Biochemist: A lone arginine sits on a loop beside the acidic and hydrophobic helical surface of our target, a DNA-binding LytR/AlgR family response regulator from Aurantimonadaceae.

The target sequence is: MKILIVEDEPIIAIDLEDIVLSQVGAAEVLVVDSLDAALSSLAGGIDFALLDIALGSAGETSLPIAQRLLRDRVPFCFVSSSLDNLPATFNAVPKVSKPFRPEQVAELLPVAA

The starting antibody Fv is: VH: QVQLQESGPGLVKPSETLSLTCTVSGFSLDIHTVHWVRQAPGKGLEWLGVISLSGTTGYNTPFTSRLTISVDTSKNQFSLKLSSVTAADTAVYYCARLLYLGNSHWGQGTLVTVSS VL: EIVLTQSPDFQSVTPKEKVTITCRASQSVSDRLHWYQQKPDQSPKLLIKHADELESGIPSRFSGSGSGTDFTLTINSLEAEDAATYYCQQWQSFPYTFGQGTKLEIK

This is the structural model for those sequences.
């Protein structure tokens, strides 16, 4: 099972990776910190994603990744400090506000094989 | 039982590189991140940095130019290198699992003295 | 950087009494605050995680409370073995920081 984490703050990325591996021990975890790296990661196929919305620089967001995952029916959730500006197309997507407790993220992960 | 154990030379000369290894033994399935923390004699705890199994690192700001933390998952080993050391780097160095969905684990610590 | 200020720096205490140690953060850390105990010549030992969750194997006389910027570690009936230095630690943001420590001694 391949799980993508898109997060530009290393402390949060490490935290999310720890939660994923604790819950889905056989997971292959990919951690990227930019939209371009996230888009490149999709070429190999992924099974689930954890997306921060705001990515570091110049108004860059993960929303293009989120739209592609919706189109391709790949499950994902948002993990973000601001959820107020999400387009309505993402209303059904699970969301976790930062700061978070590990259980809030863990319960959204796929039960995995 | 899970154990973390620091190893490396106890004495390092000024301007040289301090090099430590943290070896994880026992059931290590819940050790996905390793933190390095140090404690100068008679002082408090100072967080140095962290590494995850994916190789993602975070470093404390004063150390970003001198500190390298790495992982070798085939050996269950985490490594720390701190370059250009001075007497101010004399401390007990710990590797630790600092938490979350699992038990907290600390190594026993190793004293590194920076002296001619 | 988030500065954690503990109070008091030092306290001499009588067994069986209640002890309260505080930790104040310079900005919100939510509940991402841990408490450690360190005895002389030993590694730190986790007591309380996420501000108020007692770590497995820690006696129930230890408890934690607080969120945001103000946190408290309480020892409800002090035992002689509780003589140690106590640290709070935040991990809300880089760099992770520790409080300066609170040393407890037994009278």
């Amino acid at each position: 099972m391949k799980i993508l984490i898109v997060e530009d703050e290393p402390i949060i990325a490490i935290d999310l990776e720890d939660i994923v591996l604790s819950q889905v021990g056989a997971a292959e975890v990919l951690v990227v910190d930019s939209l371009d790296a996230a888009l490149s990661s999709l070429a190999g196929g992924i099974d689930f994603a954890l997306l921060d919305i705001a990515l570091g620089s110049a108004g860059e967001t993960s929303l293009p990744i989120a739209q592609r995952l919706l189109r391709d029916r790949v499950p994902f959730c948002f993990v973000s400090s601001s959820l107020d500006n999400l387009p309505a197309t993402f209303n059904a997507v699970p969301k976790v506000s930062k700061p978070f407790r590990p259980e809030q993220v863990a319960e959204l992960l796929p039960v995995a094989a | 039982q899970v154990q973390l154990q620091e190893s490396g030379p106890g004495l390092v000369k000024p301007s040289e590189t301090l090099s430590l290894t943290c070896t994880v033994s026992g059931f290590s399935l819940d050790i996905h991140t390793v933190h390095w923390v140090r404690q100068a004699p008679g002082k408090g705890l100072e967080w140095l940095g962290v590494i995850s199994l994916s190789g993602t690192t975070g470093y404390n700001t004063p150390f970003t130019s001198r500190l390298t933390i790495s992982v070798d998952t085939s050996k269950n080993q985490f490594s720390l290198k701190l370059s250009s050391v001075t007497a101010a780097d004399t401390a007990v160095y710990y590797c630790a699992r600092l938490l979350y969905l699992g038990n907290s684990h600390w190594g026993q610590g190793t004293l590194v003295t920076v002296s001619s | 950087e988030i500065v954690l200020t503990q109070s008091p720096d030092f306290q001499s205490v009588t067994p069986k009494e209640k002890v309260t140690i505080t930790c104040r953060a310079s900005q919100s850390v939510s509940d991402r605050l841990h408490w450690y105990q360190q005895k002389p010549d030993q590694s730190p030992k986790l007591l309380i995680k996420h501000a108020d969750e007692l770590e497995s194997g820690i006696p129930s006389r230890f408890s934690g409370s607080g969120s945001g910027t103000d946190f408290t570690l309480t020892i409800n009936s002090l035992e002689a073995e509780d003589a140690a230095t106590y640290y709070c630690q935040q991990w809300q943001s880089f760099p992770y920081t520790f409080g300066q420590g609170t040393k407890l001694e037994i009278k």

How should I read the mutants?

Structural biologist: Every structure and every mutation's effect comes from computational prediction, with nothing measured. Numbering is sequential along each chain. HC and LC mark the antibody's heavy and light chains, and numbered residues without either label are the target's.

Biochemist: Is binding up, down or flat after LC arginine 32 to tyrosine?

Structural biologist: Down, by prediction. In CDR-L1, LC Arg32 forms a salt bridge with the target's Asp15, whereas the mutant cannot be placed reliably. The large, rigid ring may fit poorly, though there are no contacts to confirm that.

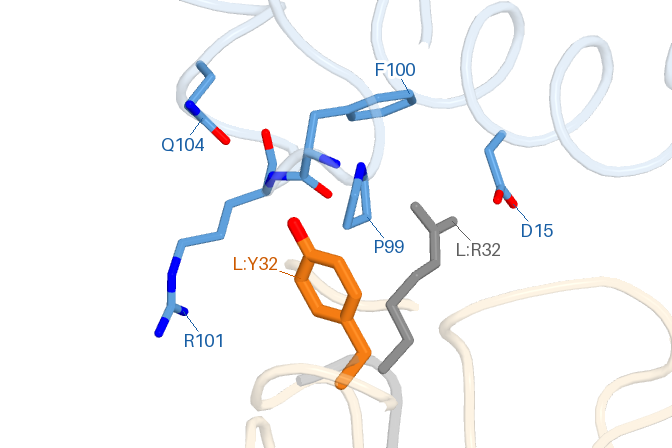
LC arginine 32 to tyrosine near Asp15 and Phe100, with the old side chain gray, the new one orange and target residues blue. In every panel, a dashed line is a polar contact in that particular model; a bond that most other predictions lack is treated as absent in the text.

Biochemist: What is the expected outcome of HC leucine 101 to phenylalanine?

Structural biologist: Likely impaired relative to the running best. This CDR-H3 leucine rests against Ile19 and Pro102, and phenylalanine leaves the complex uncertain. Both are hydrophobic, so I suspect size or shape.

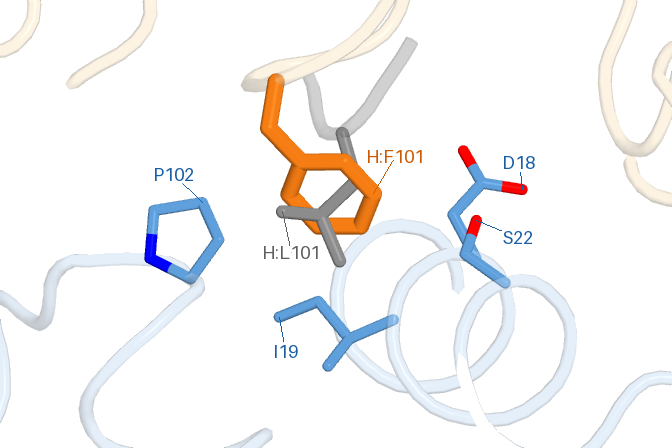
HC leucine 101 to phenylalanine beside the target's Ile19 and Pro102.

Biochemist: Would HC threonine 56 to leucine improve our hit?

Structural biologist: Yes, a predicted improvement, and it carries forward. Threonine at this CDR-H2 position meets only Ile14, while leucine also reaches Ala13 and Val31. Covering more of this nonpolar patch probably outweighs a lost contact between LC His50 and Pro102.

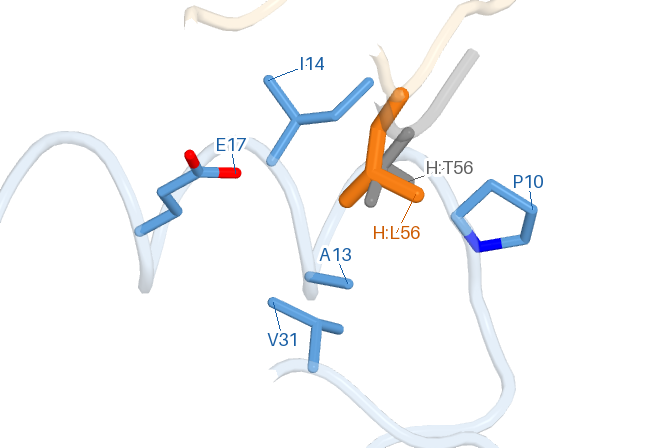
HC threonine 56 to leucine with the target's Ala13, Ile14 and Val31.

Biochemist: Is LC tyrosine 96 to tryptophan worth pursuing?

Structural biologist: No, it is predicted to bind far worse. The CDR-L3 tyrosine lies against Ile11, and the mutant yields no trustworthy arrangement. There may be too little room for a double ring.

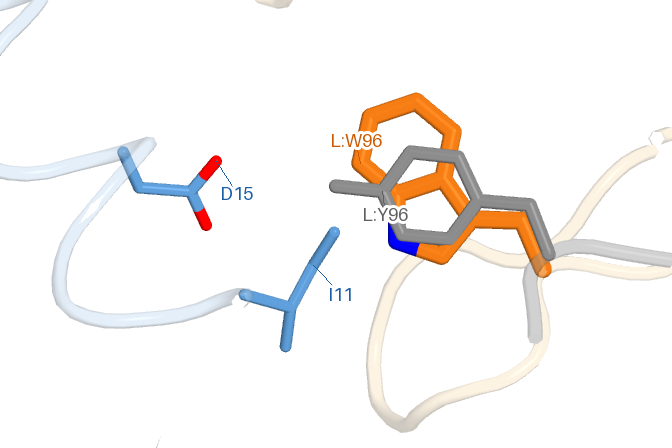
LC tyrosine 96 to tryptophan near the target's Ile11 and Asp15.

Biochemist: Does LC tryptophan 91 to serine sacrifice binding strength?

Structural biologist: No, predicted strength improves greatly, making this the running best. The CDR-L3 tryptophan touches Asp15 in the starting design but has no stable partner once HC Leu56 is present. Serine itself only grazes Ile11. Elsewhere, LC Arg32 recovers its salt bridge to Asp15, HC Arg97 hydrogen bonds to Ser22 and HC Leu101 reaches Glu103, although HC His32 and HC Tyr100 lose some packing. Removing bulk may let the surrounding loops settle better.

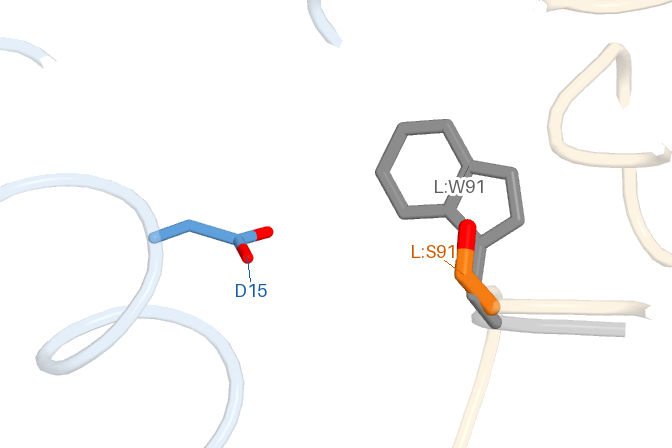
LC tryptophan 91 to serine beside the target's Asp15.

Biochemist: Up, down or flat for LC histidine 50 to arginine?

Structural biologist: Sharply down in the prediction. The CDR-L2 histidine nestles against Arg101 and Pro102, with a backbone hydrogen bond to Arg101. Arginine keeps no lasting contact, and other losses include the salt bridge from LC Asp31 to Arg101. Repulsion between the two arginines is a plausible cause.

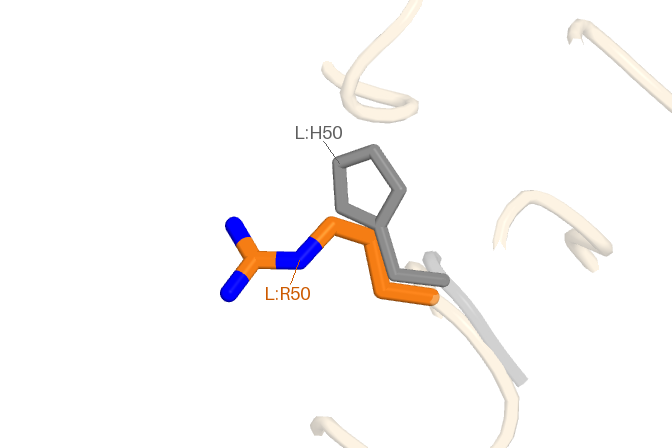
LC histidine 50 to arginine, with the old binder laid onto the new pose and no target residue close enough to draw.

Biochemist: What should we expect from LC aspartate 31 to phenylalanine?

Structural biologist: Likely improved binding, and the mutation is kept. This CDR-L1 position trades its salt bridge with Arg101 for packing along Pro99, Phe100 and Arg101, while LC His50 stops leaning on Arg101. A ring spread across that loop seems to be worth more than the charge pair.

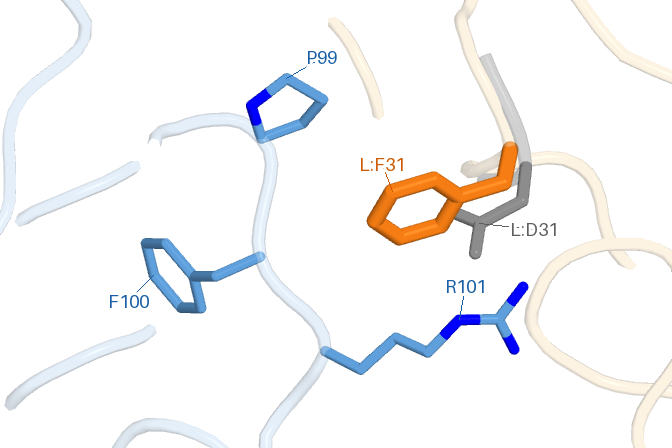
LC aspartate 31 to phenylalanine with the target's Pro99, Phe100 and Arg101.

Biochemist: Would LC phenylalanine 31 to tyrosine improve on the running best?

Structural biologist: No, a predicted setback. Tyrosine keeps the same packing partners and adds hydrogen bonds to their backbone, so the contacts don't explain the loss. Perhaps stripping water from the hydroxyl costs more than those bonds repay.

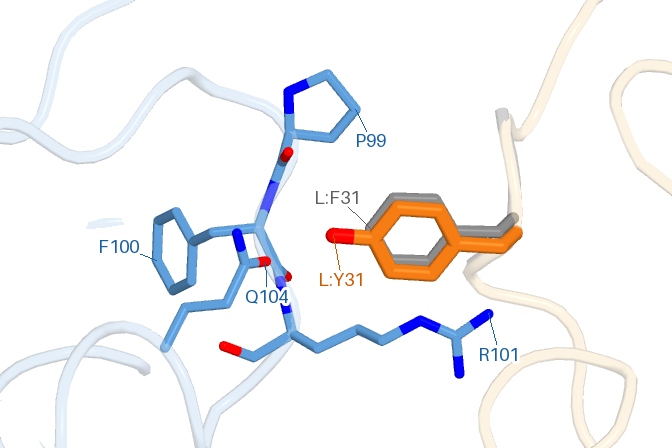
LC phenylalanine 31 to tyrosine near the target's Pro99, Phe100 and Arg101.

Biochemist: Is HC leucine 56 to tyrosine worth pursuing?

Structural biologist: No, its modelled binding is worse. Tyrosine keeps Ile14 and picks up Pro10 but gives up Ala13 and Val31. The salt bridge from HC Arg97 to Asp18 also goes, along with some packing by HC His32 and HC Val50. Leucine's branched shape apparently suits the patch better.

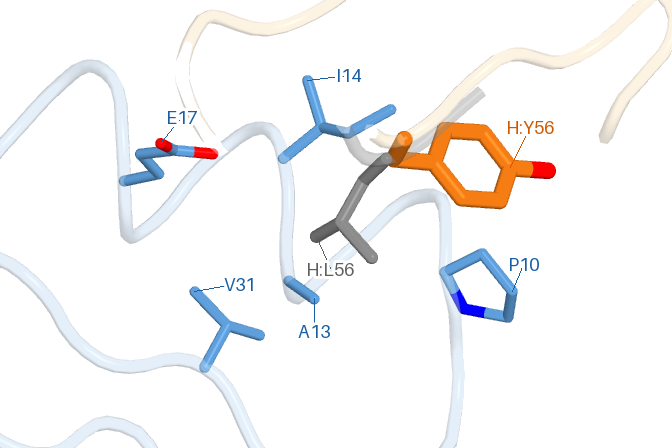
HC leucine 56 to tyrosine among the target's Pro10, Ala13, Ile14 and Val31.

Biochemist: Does LC arginine 32 to histidine sacrifice strength?

Structural biologist: No, computed strength is roughly preserved, though the running best retains arginine. It pairs with Asp15 and hydrogen bonds to the Phe100 backbone, while histidine merely brushes Pro99 and Phe100. The salt bridge thus looks dispensable, suggesting that tyrosine's trouble here is more than lost charge.

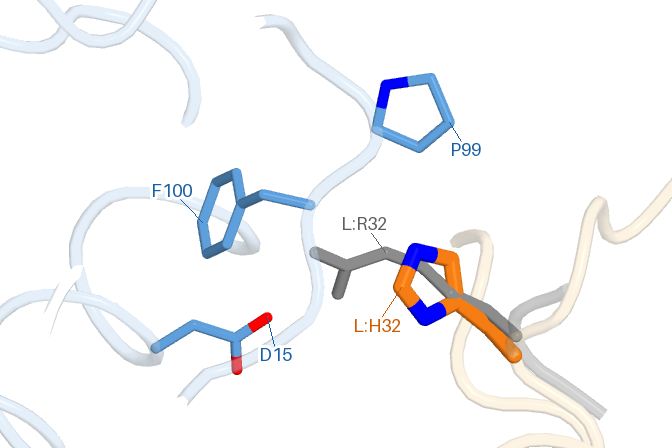
LC arginine 32 to histidine with the target's Asp15, Pro99 and Phe100.

Biochemist: Up, down or flat after HC threonine 33 to alanine?

Structural biologist: Flat, as modelled, so threonine stays. From CDR-H1 it contacts Ile14 and Asp18, whereas alanine scarcely reaches Ile14, and HC Leu53 loses a backbone hydrogen bond to Glu17. These contacts seem to add little overall.

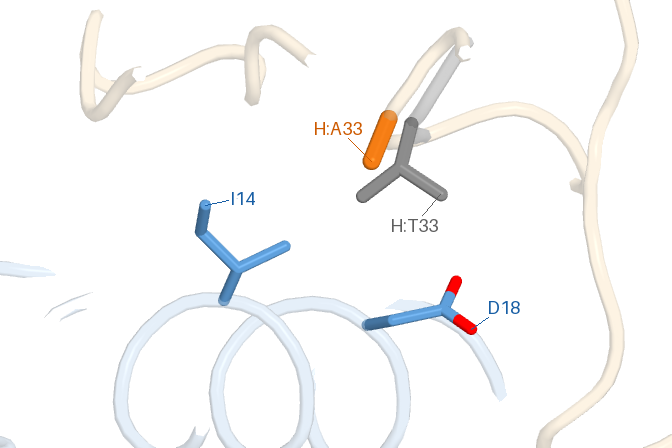
HC threonine 33 to alanine beside the target's Ile14 and Asp18.

Biochemist: What is the expected result of HC serine 54 to tyrosine?

Structural biologist: Likely severely impaired. This CDR-H2 serine holds Glu17 through both backbone and side-chain hydrogen bonds. Tyrosine replaces them with packing against Glu17 and Val29, and other heavy-chain contacts shift. The carboxylate probably needs a small donor close by.

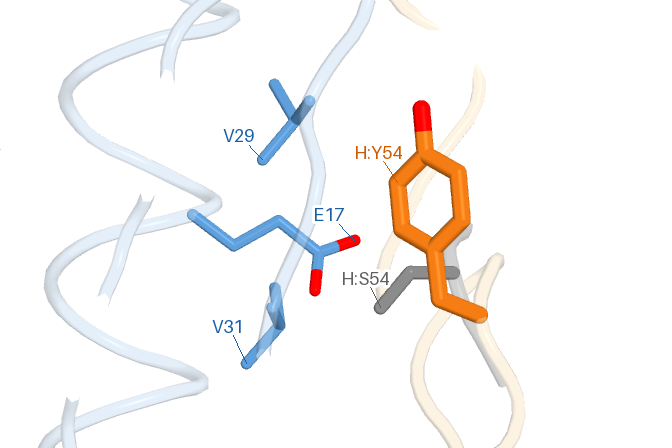
HC serine 54 to tyrosine near the target's Glu17 and Val29.

Biochemist: Would LC serine 30 to glutamate improve our hit?

Structural biologist: No, it's a lateral change by prediction, and isn't kept. The CDR-L1 serine skims Pro99 and glutamate meets it more fully, but the new charge finds no partner.

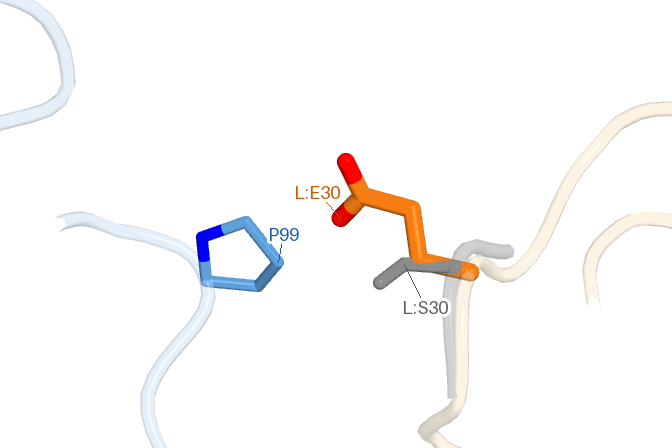
LC serine 30 to glutamate beside the target's Pro99.

Biochemist: Is HC serine 52 to glutamate worth pursuing?

Structural biologist: No, it is expected to bind far worse. This CDR-H2 serine sits against Ile14 and hydrogen bonds to Glu17, and the mutant has no dependable docking. Presumably a longer, negative side chain crowds the site and repels Glu17.

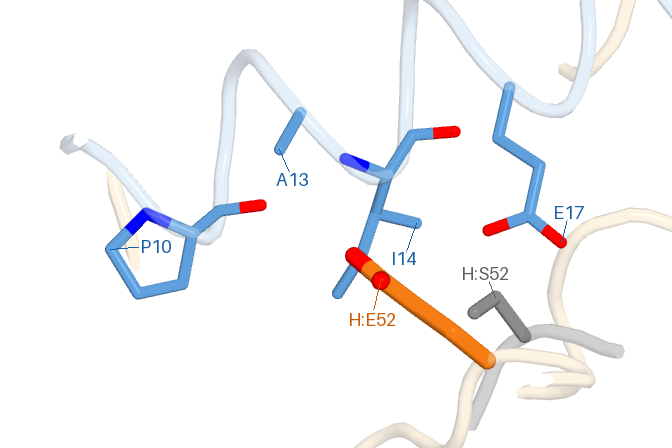
HC serine 52 to glutamate, with the mutant laid onto the earlier design's pose near the target's Ile14 and Glu17.

Biochemist: Does LC aspartate 52 to glutamate sacrifice strength?

Structural biologist: No, predicted strength is preserved, and aspartate remains. Either acid forms a salt bridge from CDR-L2 to Arg101, whose flexibility may absorb the difference in length.

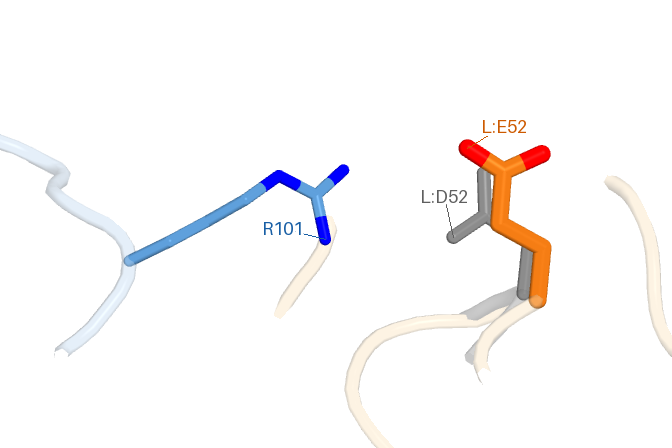
LC aspartate 52 to glutamate with the target's Arg101.

Biochemist: Up, down or flat for LC serine 30 to glutamine?

Structural biologist: Flat in the prediction, so serine stays. Like glutamate, glutamine turns a glancing touch on Pro99 into packing without evident benefit, which suggests a tolerant position at the rim.

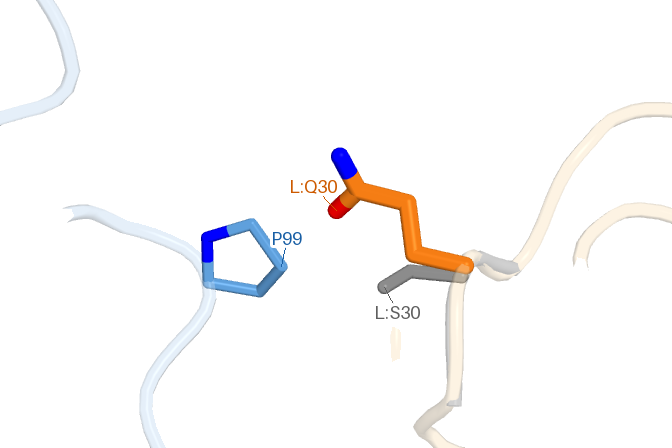
LC serine 30 to glutamine beside the target's Pro99.

Biochemist: Which design ranks best overall?

Structural biologist: The one combining HC Leu56, LC Ser91 and LC Phe31. Its predicted binding is far better than the start's, and its interface is modelled with confidence.

Its sequence is: VH: QVQLQESGPGLVKPSETLSLTCTVSGFSLDIHTVHWVRQAPGKGLEWLGVISLSGLTGYNTPFTSRLTISVDTSKNQFSLKLSSVTAADTAVYYCARLLYLGNSHWGQGTLVTVSS VL: EIVLTQSPDFQSVTPKEKVTITCRASQSVSFRLHWYQQKPDQSPKLLIKHADELESGIPSRFSGSGSGTDFTLTINSLEAEDAATYYCQQSQSFPYTFGQGTKLEIK

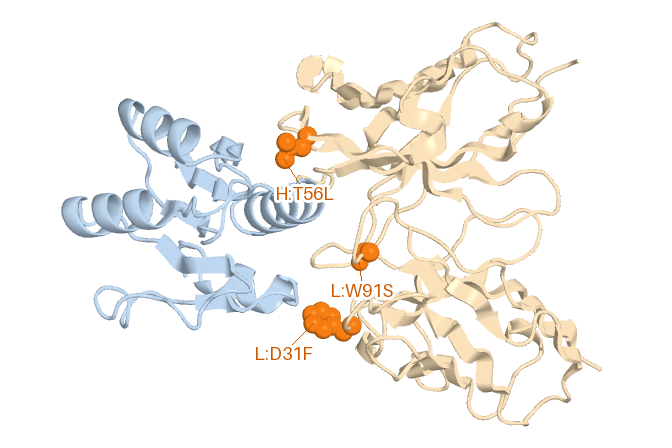
The whole final complex, with the target pale blue, the binder pale orange and side chains that differ from the start as orange spheres.

Biochemist: So what does this target want from a binder?

Structural biologist: The predictions favor nonpolar side chains of fitting shape: HC Leu56 over Ala13, Ile14 and Val31, HC Leu101 against Pro102, and LC Phe31 along the loop from Pro99 to Arg101. They also favor small hydrogen-bond donors for Glu17, as HC Ser52 and HC Ser54 provide, a compact LC Ser91, and LC Tyr96 against Ile11. Facing Arg101, either acid serves at LC position 52, while LC position 30 and HC position 33 tolerate the changes tried.

They argue against a like charge beside Glu17 or Arg101, tryptophan at LC positions 91 and 96, tyrosine at LC positions 31 and 32, and the aromatic rings tried at HC positions 54, 56 and 101. On this surface, fit appears to matter more than an extra hydrogen bond or salt bridge.